# Shaping a nanobody against bacterial dihydrofolate reductase

Target, bacterial dihydrofolate reductase: MNISLIAAMGKNRVIGKDNKMMWHLPLEFKHFKELTTGHCIVLGRKNYESIGRLLPNRTNIIVTRNKDYHVEGAIIVNSLEAAIDYAKTHDEKELFITGGGEIYRQALLKAKKIYLTEVDFDEPGDVYFPQIDETQYSIKKLKEEPASEKNPLAWKAYLLERR

Starting nanobody: QVQLVESGGALVQPGGSLRLSCAASGFTVSSGLMRWYRQAPGKEREWVAGMGYFEEPDSYEDSVKGRFTISRDDARNTVYLQMNSLKPEDTAVYYCNVVYRREYWGQGTQVTVSS

Predicted starting complex, target first:
Amino acid sequence: MNISLIAAMGKNRVIGKDNKMMWHLPLEFKHFKELTTGHCIVLGRKNYESIGRLLPNRTNIIVTRNKDYHVEGAIIVNSLEAAIDYAKTHDEKELFITGGGEIYRQALLKAKKIYLTEVDFDEPGDVYFPQIDETQYSIKKLKEEPASEKNPLAWKAYLLERR
Amino acid sequence: QVQLVESGGALVQPGGSLRLSCAASGFTVSSGLMRWYRQAPGKEREWVAGMGYFEEPDSYEDSVKGRFTISRDDARNTVYLQMNSLKPEDTAVYYCNVVYRREYWGQGTQVTVSS
């Protein structure tokens, strides 16, 4: 089973502020949906609560230390390792780590792939994607989208594969 | 520049109805993630309703489900909040909100439900 990170970040690596979406980029969300549909996804409790719902057509694995936490239709685990074990025992071929910042930091060295979108956004936030040593990865541009009415911030999506 | 201007707040009797409007400029409302919030005196601002986008339905806070309806008029570039069966607990300043290239807020409109 392969582990992949998937994230969209600003030019300053920002990924969130006040547990809220910092931008509205439907075409970038479509890219995320296309990559993750049919797979297990792993997200922290705060990240789930900021989304406010389960993502359909994916197995949602929520990481929390609160053993009484329950969401109908989700898999609740108490660690990243437990999420990985769940995905392995359920025949997952590619597990996606979808955030937030703490879960990305824990998973970084375990992941073979990083699907990373750089958004043309540099305002400060309170959650950031971990720094990456790019010399450890081959880098391929997958797509890009210029700024327009329906895509208010330009972005470029990359695949980073660990050498 | 993105601007949001709310209107339609008023004093109404319990059980009454109001329609709030949020006139938008600087972007097309269909391209933003449009939401309504409210803030009662002495309380934190709370989310009330949100327009769905892509395949998602419109969403509502539990205490307003079935009473409030969010809607959009693309020709007027305006978002509405239809509020029916109003209760004293609905008394608040109501704010229009959008996430587009960043988050923007309106100045708010006062709704008061009292006899």

The site centres on the target loop bearing Trp23 and His24. Around it, target Lys20, Lys33, Arg53 and Glu123 form salt bridges with the starting binder. Numbering is sequential along each chain, without an antibody scheme. All structures and substitution effects here are computed, not measured.

## Serine 31 to tyrosine, glycine 32 to alanine, aspartate 58 to asparagine

Does this mutant raise, lower or preserve predicted binding? It lowers it. In CDR1, Ser31 and Gly32 only graze the target around His24, and CDR2's Asp58 has no lasting contact. The mutant cannot be placed reliably, which these sparse contacts do not explain.

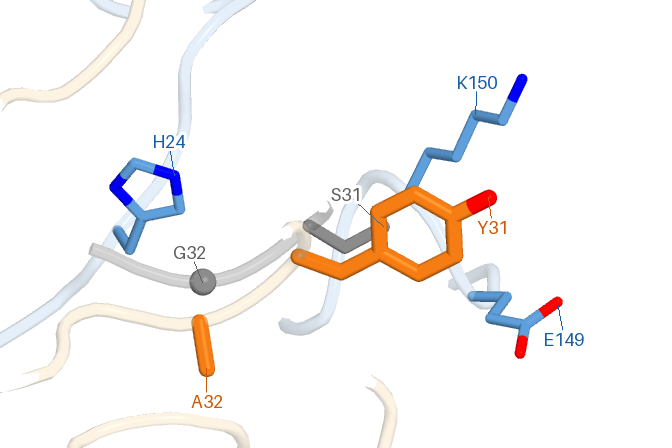
Serine 31 to tyrosine and glycine 32 to alanine (old gray, new orange), with target His24, Glu149 and Lys150 (blue). Only one of the repeated predictions is pictured each time, with dashes for its possible hydrogen bonds; the text counts only contacts that most of the models share.

## Glutamate 55 to asparagine

How does this substitution affect the modelled bound state? It is greatly destabilised. CDR2's Glu55 forms a salt bridge with target Lys33. Neutral asparagine cannot, which may be why no dependable pose emerges.

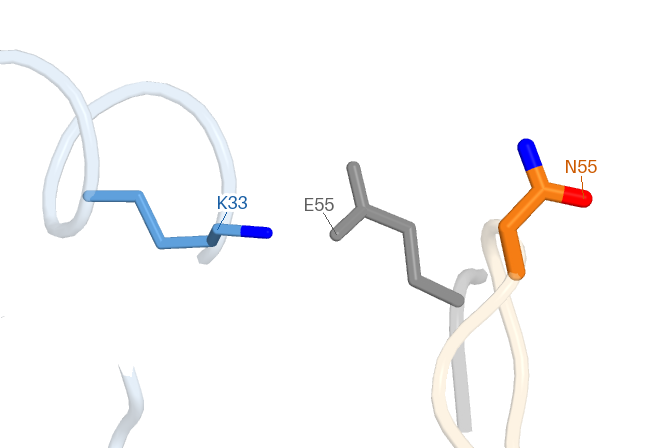
Glutamate 55 to asparagine, with target Lys33.

## Glutamate 56 to phenylalanine

What does phenylalanine here do to predicted binding? It enhances it. This CDR2 position gives up its salt bridge to target Arg53 but still lies against it and reaches target Leu55, suggesting that nonpolar contact matters more than charge. Binder Phe54 also gains target His24 and Phe29. This mutant becomes the running best.

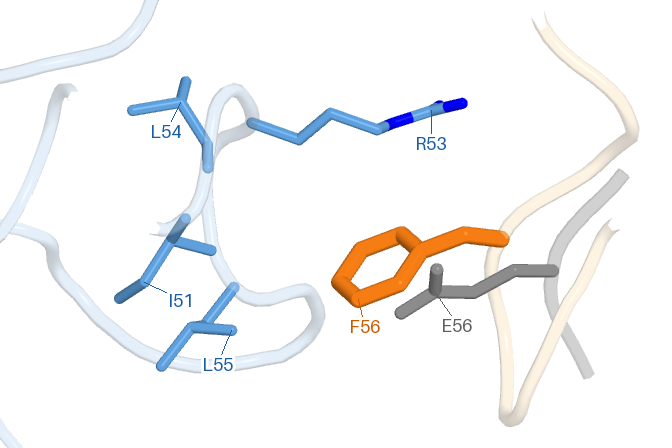
Glutamate 56 to phenylalanine, with target Ile51, Arg53 and Leu55.

## Threonine 28 to alanine, proline 57 to tryptophan

What affinity change is expected? A large decrease, with no reliable pose. CDR1's Thr28 hydrogen-bonds to target Glu149, and CDR2's Pro57 rests on target Arg53. Losing the hydroxyl or replacing rigid proline with a bulky ring could be responsible.

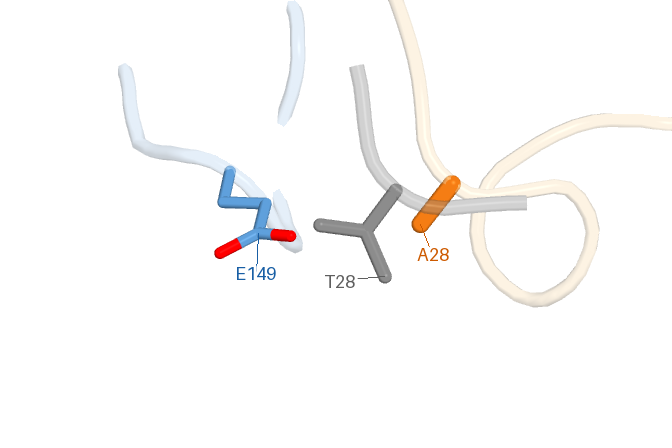
Threonine 28 to alanine, with target Glu149.

## Glycine 32 to tryptophan, arginine 101 to valine, arginine 102 to lysine

Is this trio tolerated? No, predicted affinity falls sharply and the placement becomes uncertain. In CDR3, Arg101 lies against target Pro152 and Leu153, while Arg102 pairs with target Glu123. Shorter side chains may miss these partners, or tryptophan may crowd target His24.

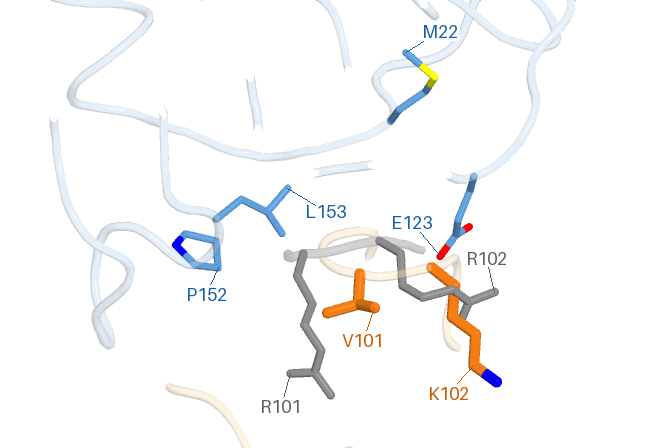
Arginine 101 to valine and arginine 102 to lysine, with target Glu123, Pro152 and Leu153.

## Tyrosine 53 to lysine

Does lysine here raise, lower or preserve predicted binding? It lowers it greatly, leaving no convincing pose. CDR2's Tyr53 sits against target His24, where a flexible, charged chain probably replaces a flat ring poorly.

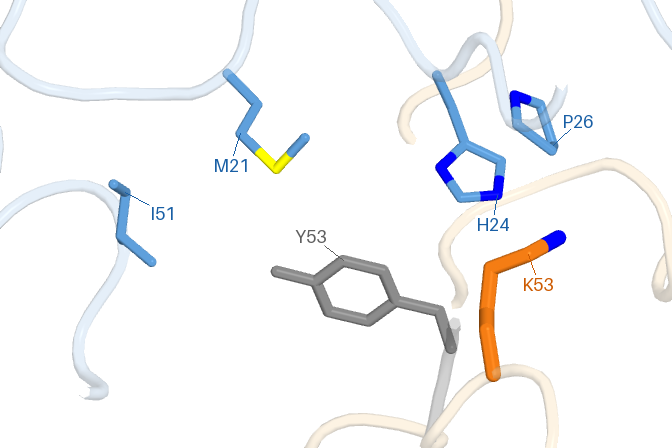
Tyrosine 53 to lysine, with target Met21 and His24.

## Leucine 33 to isoleucine, phenylalanine 54 to arginine

How does the modelled bound state respond? It is strongly destabilised, with no settled arrangement. CDR1's Leu33 and CDR2's Phe54 both contact target His24, and Phe54 also covers target Pro26 and Phe29. Charge may be unwelcome on that nonpolar patch, though isoleucine's different branching could contribute.

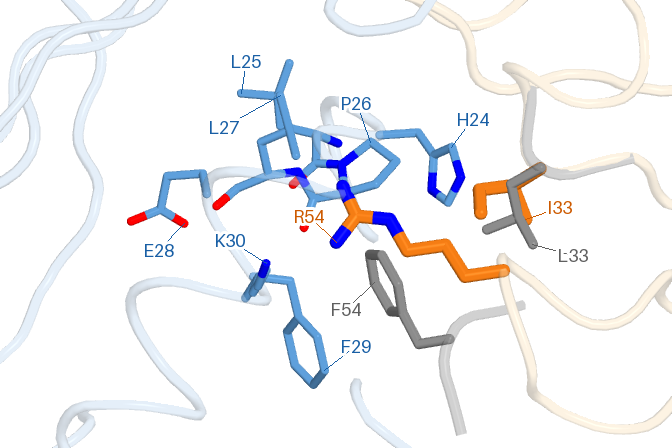
Leucine 33 to isoleucine and phenylalanine 54 to arginine, with target His24, Pro26 and Phe29.

## Serine 31 to tyrosine, phenylalanine 54 to valine, valine 99 to tyrosine

What do these substitutions do to predicted binding? They enhance it greatly. Binder Tyr31 leans on target Glu149 and Lys150, which serine merely brushed. Val54 keeps target Pro26 and Phe29, and CDR3's position 99 exchanges target Trp23 for Met22 and Phe121. Binder Leu33 moves from target His24 to Trp23.

The tyrosines plausibly cover surface that smaller residues cannot reach, but no substitution is isolated, and Tyr31 also appeared in a losing mutant. All three enter the running best.

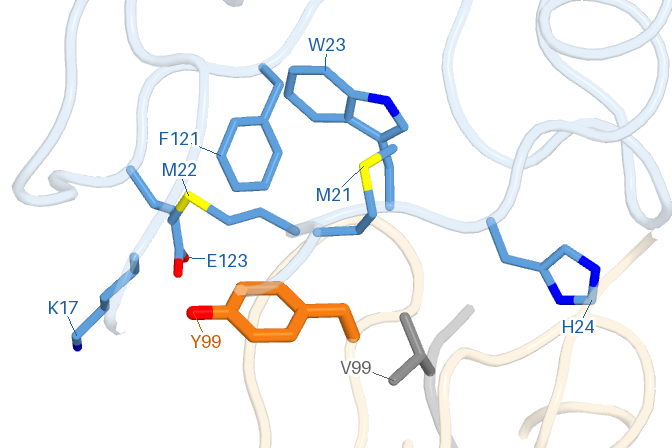
Valine 99 to tyrosine, with target Met22, Trp23 and Phe121.

## Tyrosine 100 to isoleucine

What is the expected affinity change? A steep decrease, and the pose becomes unreliable. CDR3's Tyr100 hydrogen-bonds to the backbone of target Glu149 and rests against target Pro152. Isoleucine lacks the hydroxyl and ring that appear to support this fit.

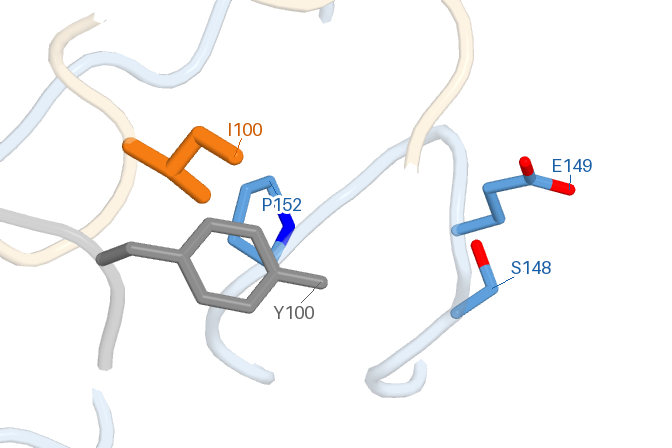
Tyrosine 100 to isoleucine, with target Glu149 and Pro152.

## Tyrosine 53 to glutamine, glutamate 55 to asparagine, arginine 101 to lysine

Are these substitutions tolerated? No, much predicted affinity is lost. Position 53 loses target Met21, although glutamine bonds to the backbone of target Trp23. Asn55 forfeits salt bridges to target Lys33 and Arg58, and Lys101 lacks arginine's hydrogen bond to target Pro152. Asn55 was harmful alone, so it probably contributes.

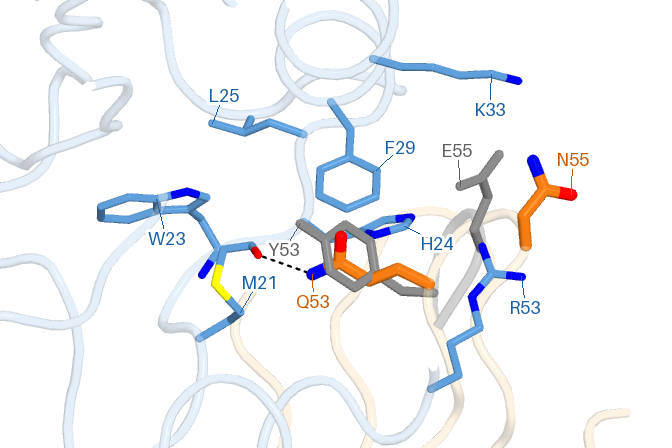
Tyrosine 53 to glutamine and glutamate 55 to asparagine, with target Met21, Trp23 and Lys33.

## Phenylalanine 56 to leucine, aspartate 58 to threonine

Does this pair raise, lower or preserve predicted binding? It raises it. Leu56 keeps target Phe29 and Ile51 while releasing target Leu55, and position 58 still has no regular partner. Binder Tyr53 gains target Trp23, Phe29 and a hydrogen bond to the Leu25 backbone, so either substitution may help CDR2 settle. Both join the running best.

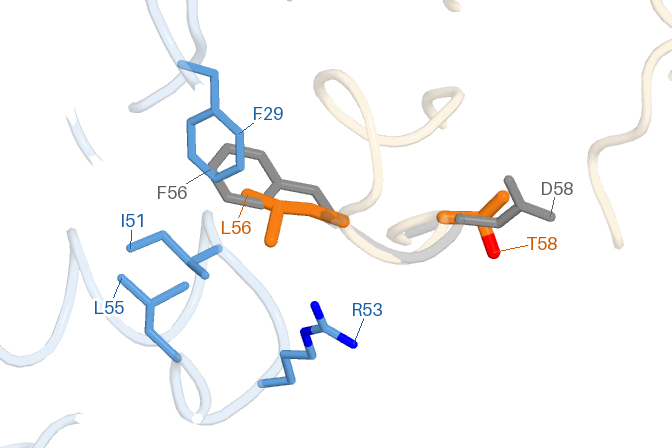
Phenylalanine 56 to leucine and aspartate 58 to threonine, with target Phe29 and Ile51.

## Serine 30 to tyrosine, tyrosine 99 to threonine

What happens to the modelled bound state? It is greatly destabilised. CDR1's position 30 only skims target His24 with either residue. Thr99 touches target Trp23 instead of Met22 and Phe121, as valine did, making the lost ring the likelier cause.

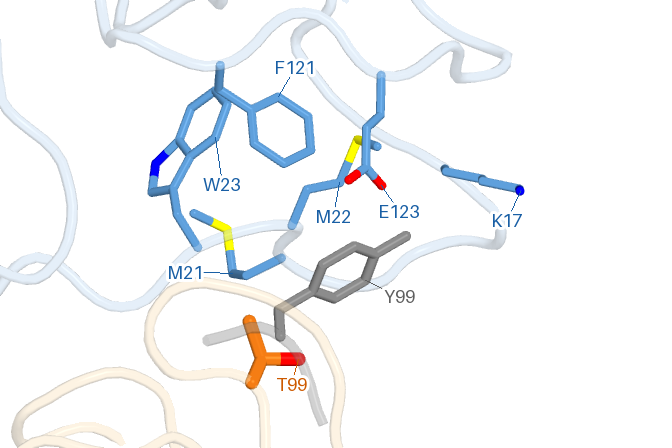
Tyrosine 99 to threonine, with target Met22, Trp23 and Phe121.

## Serine 30 to asparagine, leucine 33 to glycine, tyrosine 53 to asparagine

What does this mutant do to predicted binding? It impairs it severely, and no clear pose remains. Binder Ser30 is peripheral, but Leu33 and Tyr53 both press against target Met21 and Trp23. Shrinking them probably strips nonpolar surface from the interface's centre.

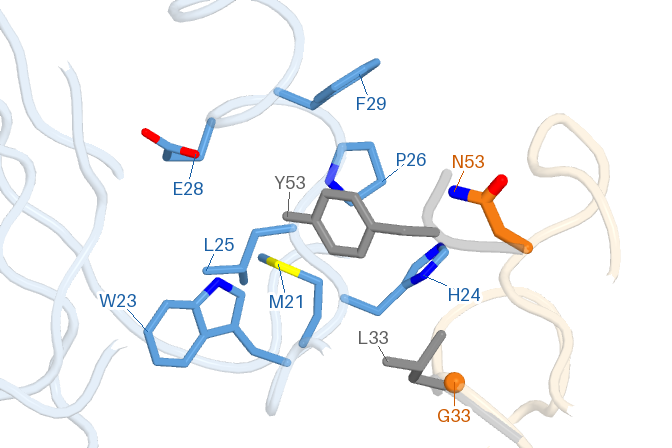
Leucine 33 to glycine and tyrosine 53 to asparagine, with target Met21 and Trp23.

## Valine 54 to tyrosine, leucine 56 to glutamate

How is affinity expected to change? It decreases greatly. Position 54 trades target His24 for Lys33, position 56 loses target Phe29, and binder Tyr53 loses target Met21, Trp23 and Leu25. Extra bulk at 54, or charge beside target Ile51, may unseat CDR2.

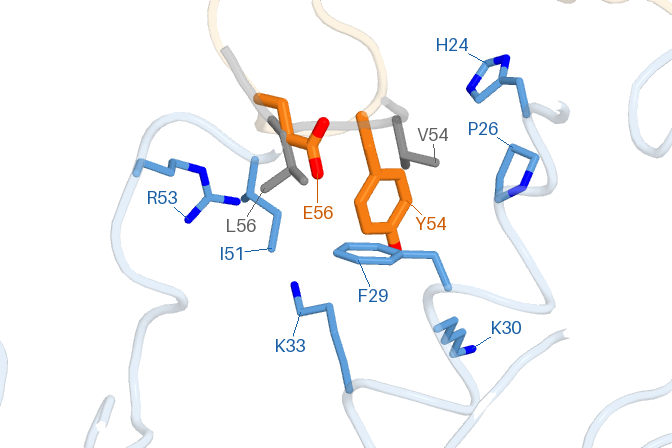
Valine 54 to tyrosine and leucine 56 to glutamate, with target Phe29, Lys33 and Ile51.

## Glutamate 55 to glycine

Is glycine tolerated here? No, predicted affinity drops steeply, with no trustworthy pose. Binder Glu55 lies against target Phe29 and forms salt bridges with target Lys33 and Arg53. As with asparagine, lost charge is the likely cause, and glycine may also loosen the loop.

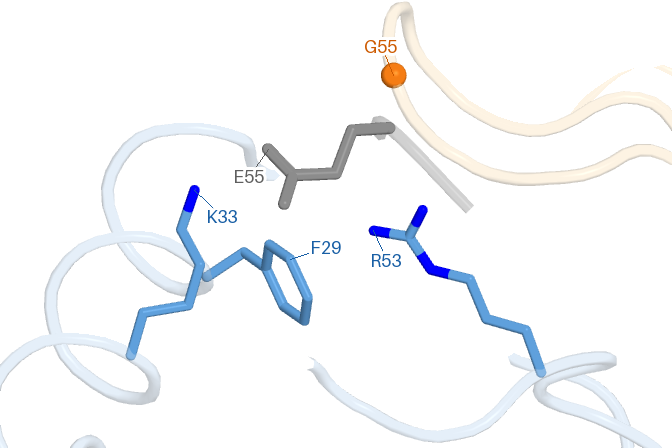
Glutamate 55 to glycine, with target Phe29, Lys33 and Arg53.

## Valine 54 to phenylalanine, tyrosine 100 to isoleucine, arginine 101 to leucine

Is predicted binding raised, lowered or preserved? It is greatly lowered, and the pose is unresolved. Ile100 was already damaging alone. Leucine cannot reproduce Arg101's hydrogen bonds to the target backbone at Ser148 and Pro152, and phenylalanine may crowd valine's place beside target Pro26.

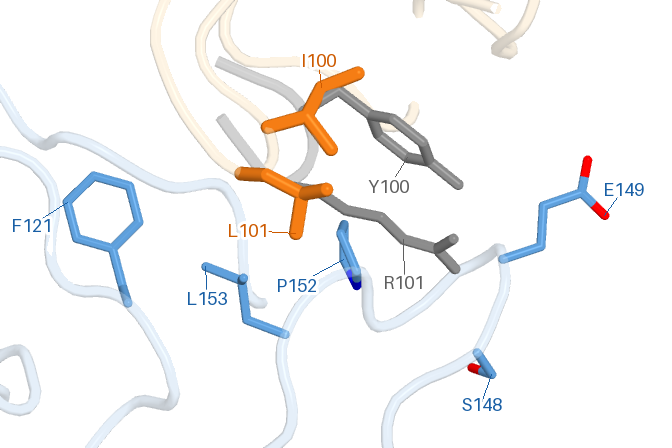
Tyrosine 100 to isoleucine and arginine 101 to leucine, with target Ser148, Glu149 and Pro152.

## Valine 54 to phenylalanine, tyrosine 99 to leucine

How does this pair affect the modelled bound state? It is strongly destabilised, and the binder shifts. Position 54 leaves target His24 and Pro26 for Lys30 and Lys33. Leu99 touches target Met21 through His24 but misses Phe121, suggesting that extra loop contacts do not compensate. Either substitution could drive the shift.

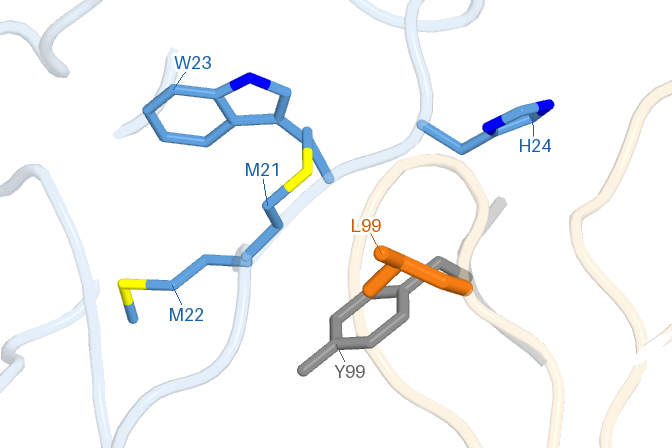
Tyrosine 99 to leucine, with target Met21, Met22, Trp23 and His24.

## What this target wants

The overall best design carries Tyr31, Val54, Leu56, Thr58 and Tyr99. Its interface is confidently modelled, and its predicted binding is far better than at the start.

Final nanobody: QVQLVESGGALVQPGGSLRLSCAASGFTVSYGLMRWYRQAPGKEREWVAGMGYVELPTSYEDSVKGRFTISRDDARNTVYLQMNSLKPEDTAVYYCNVYYRREYWGQGTQVTVSS

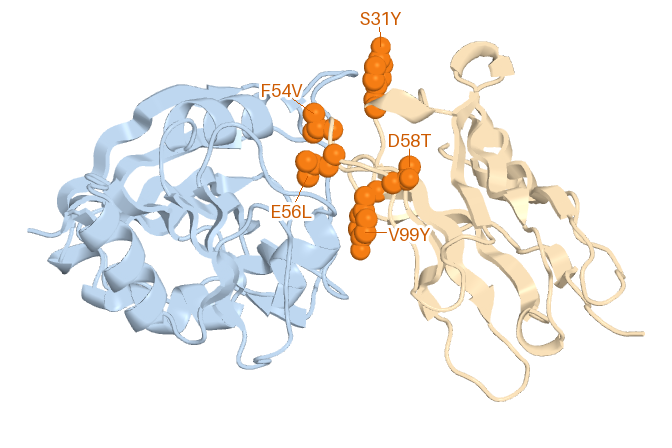
The final complex, with the target pale blue, the binder pale orange and changed side chains as orange spheres.

The predictions favor an interface carried by CDR2 and CDR3. Single substitutions support an aromatic Tyr53 against the target's His24 loop, an acidic Glu55 facing target Lys33 and Arg53, a nonpolar residue at 56, and Tyr100 beside target Glu149 and Pro152.

Combined substitutions suggest, less firmly, compact Val54 on target Pro26 and Phe29, Tyr99 reaching target Phe121, Tyr31 against target Glu149 and Lys150, Leu33 on target Trp23, and Arg101 bonding to the target backbone. The predictions discourage neutralising binder position 55, placing charge at 53, 54 or 56, and removing the rings at 53, 99 or 100.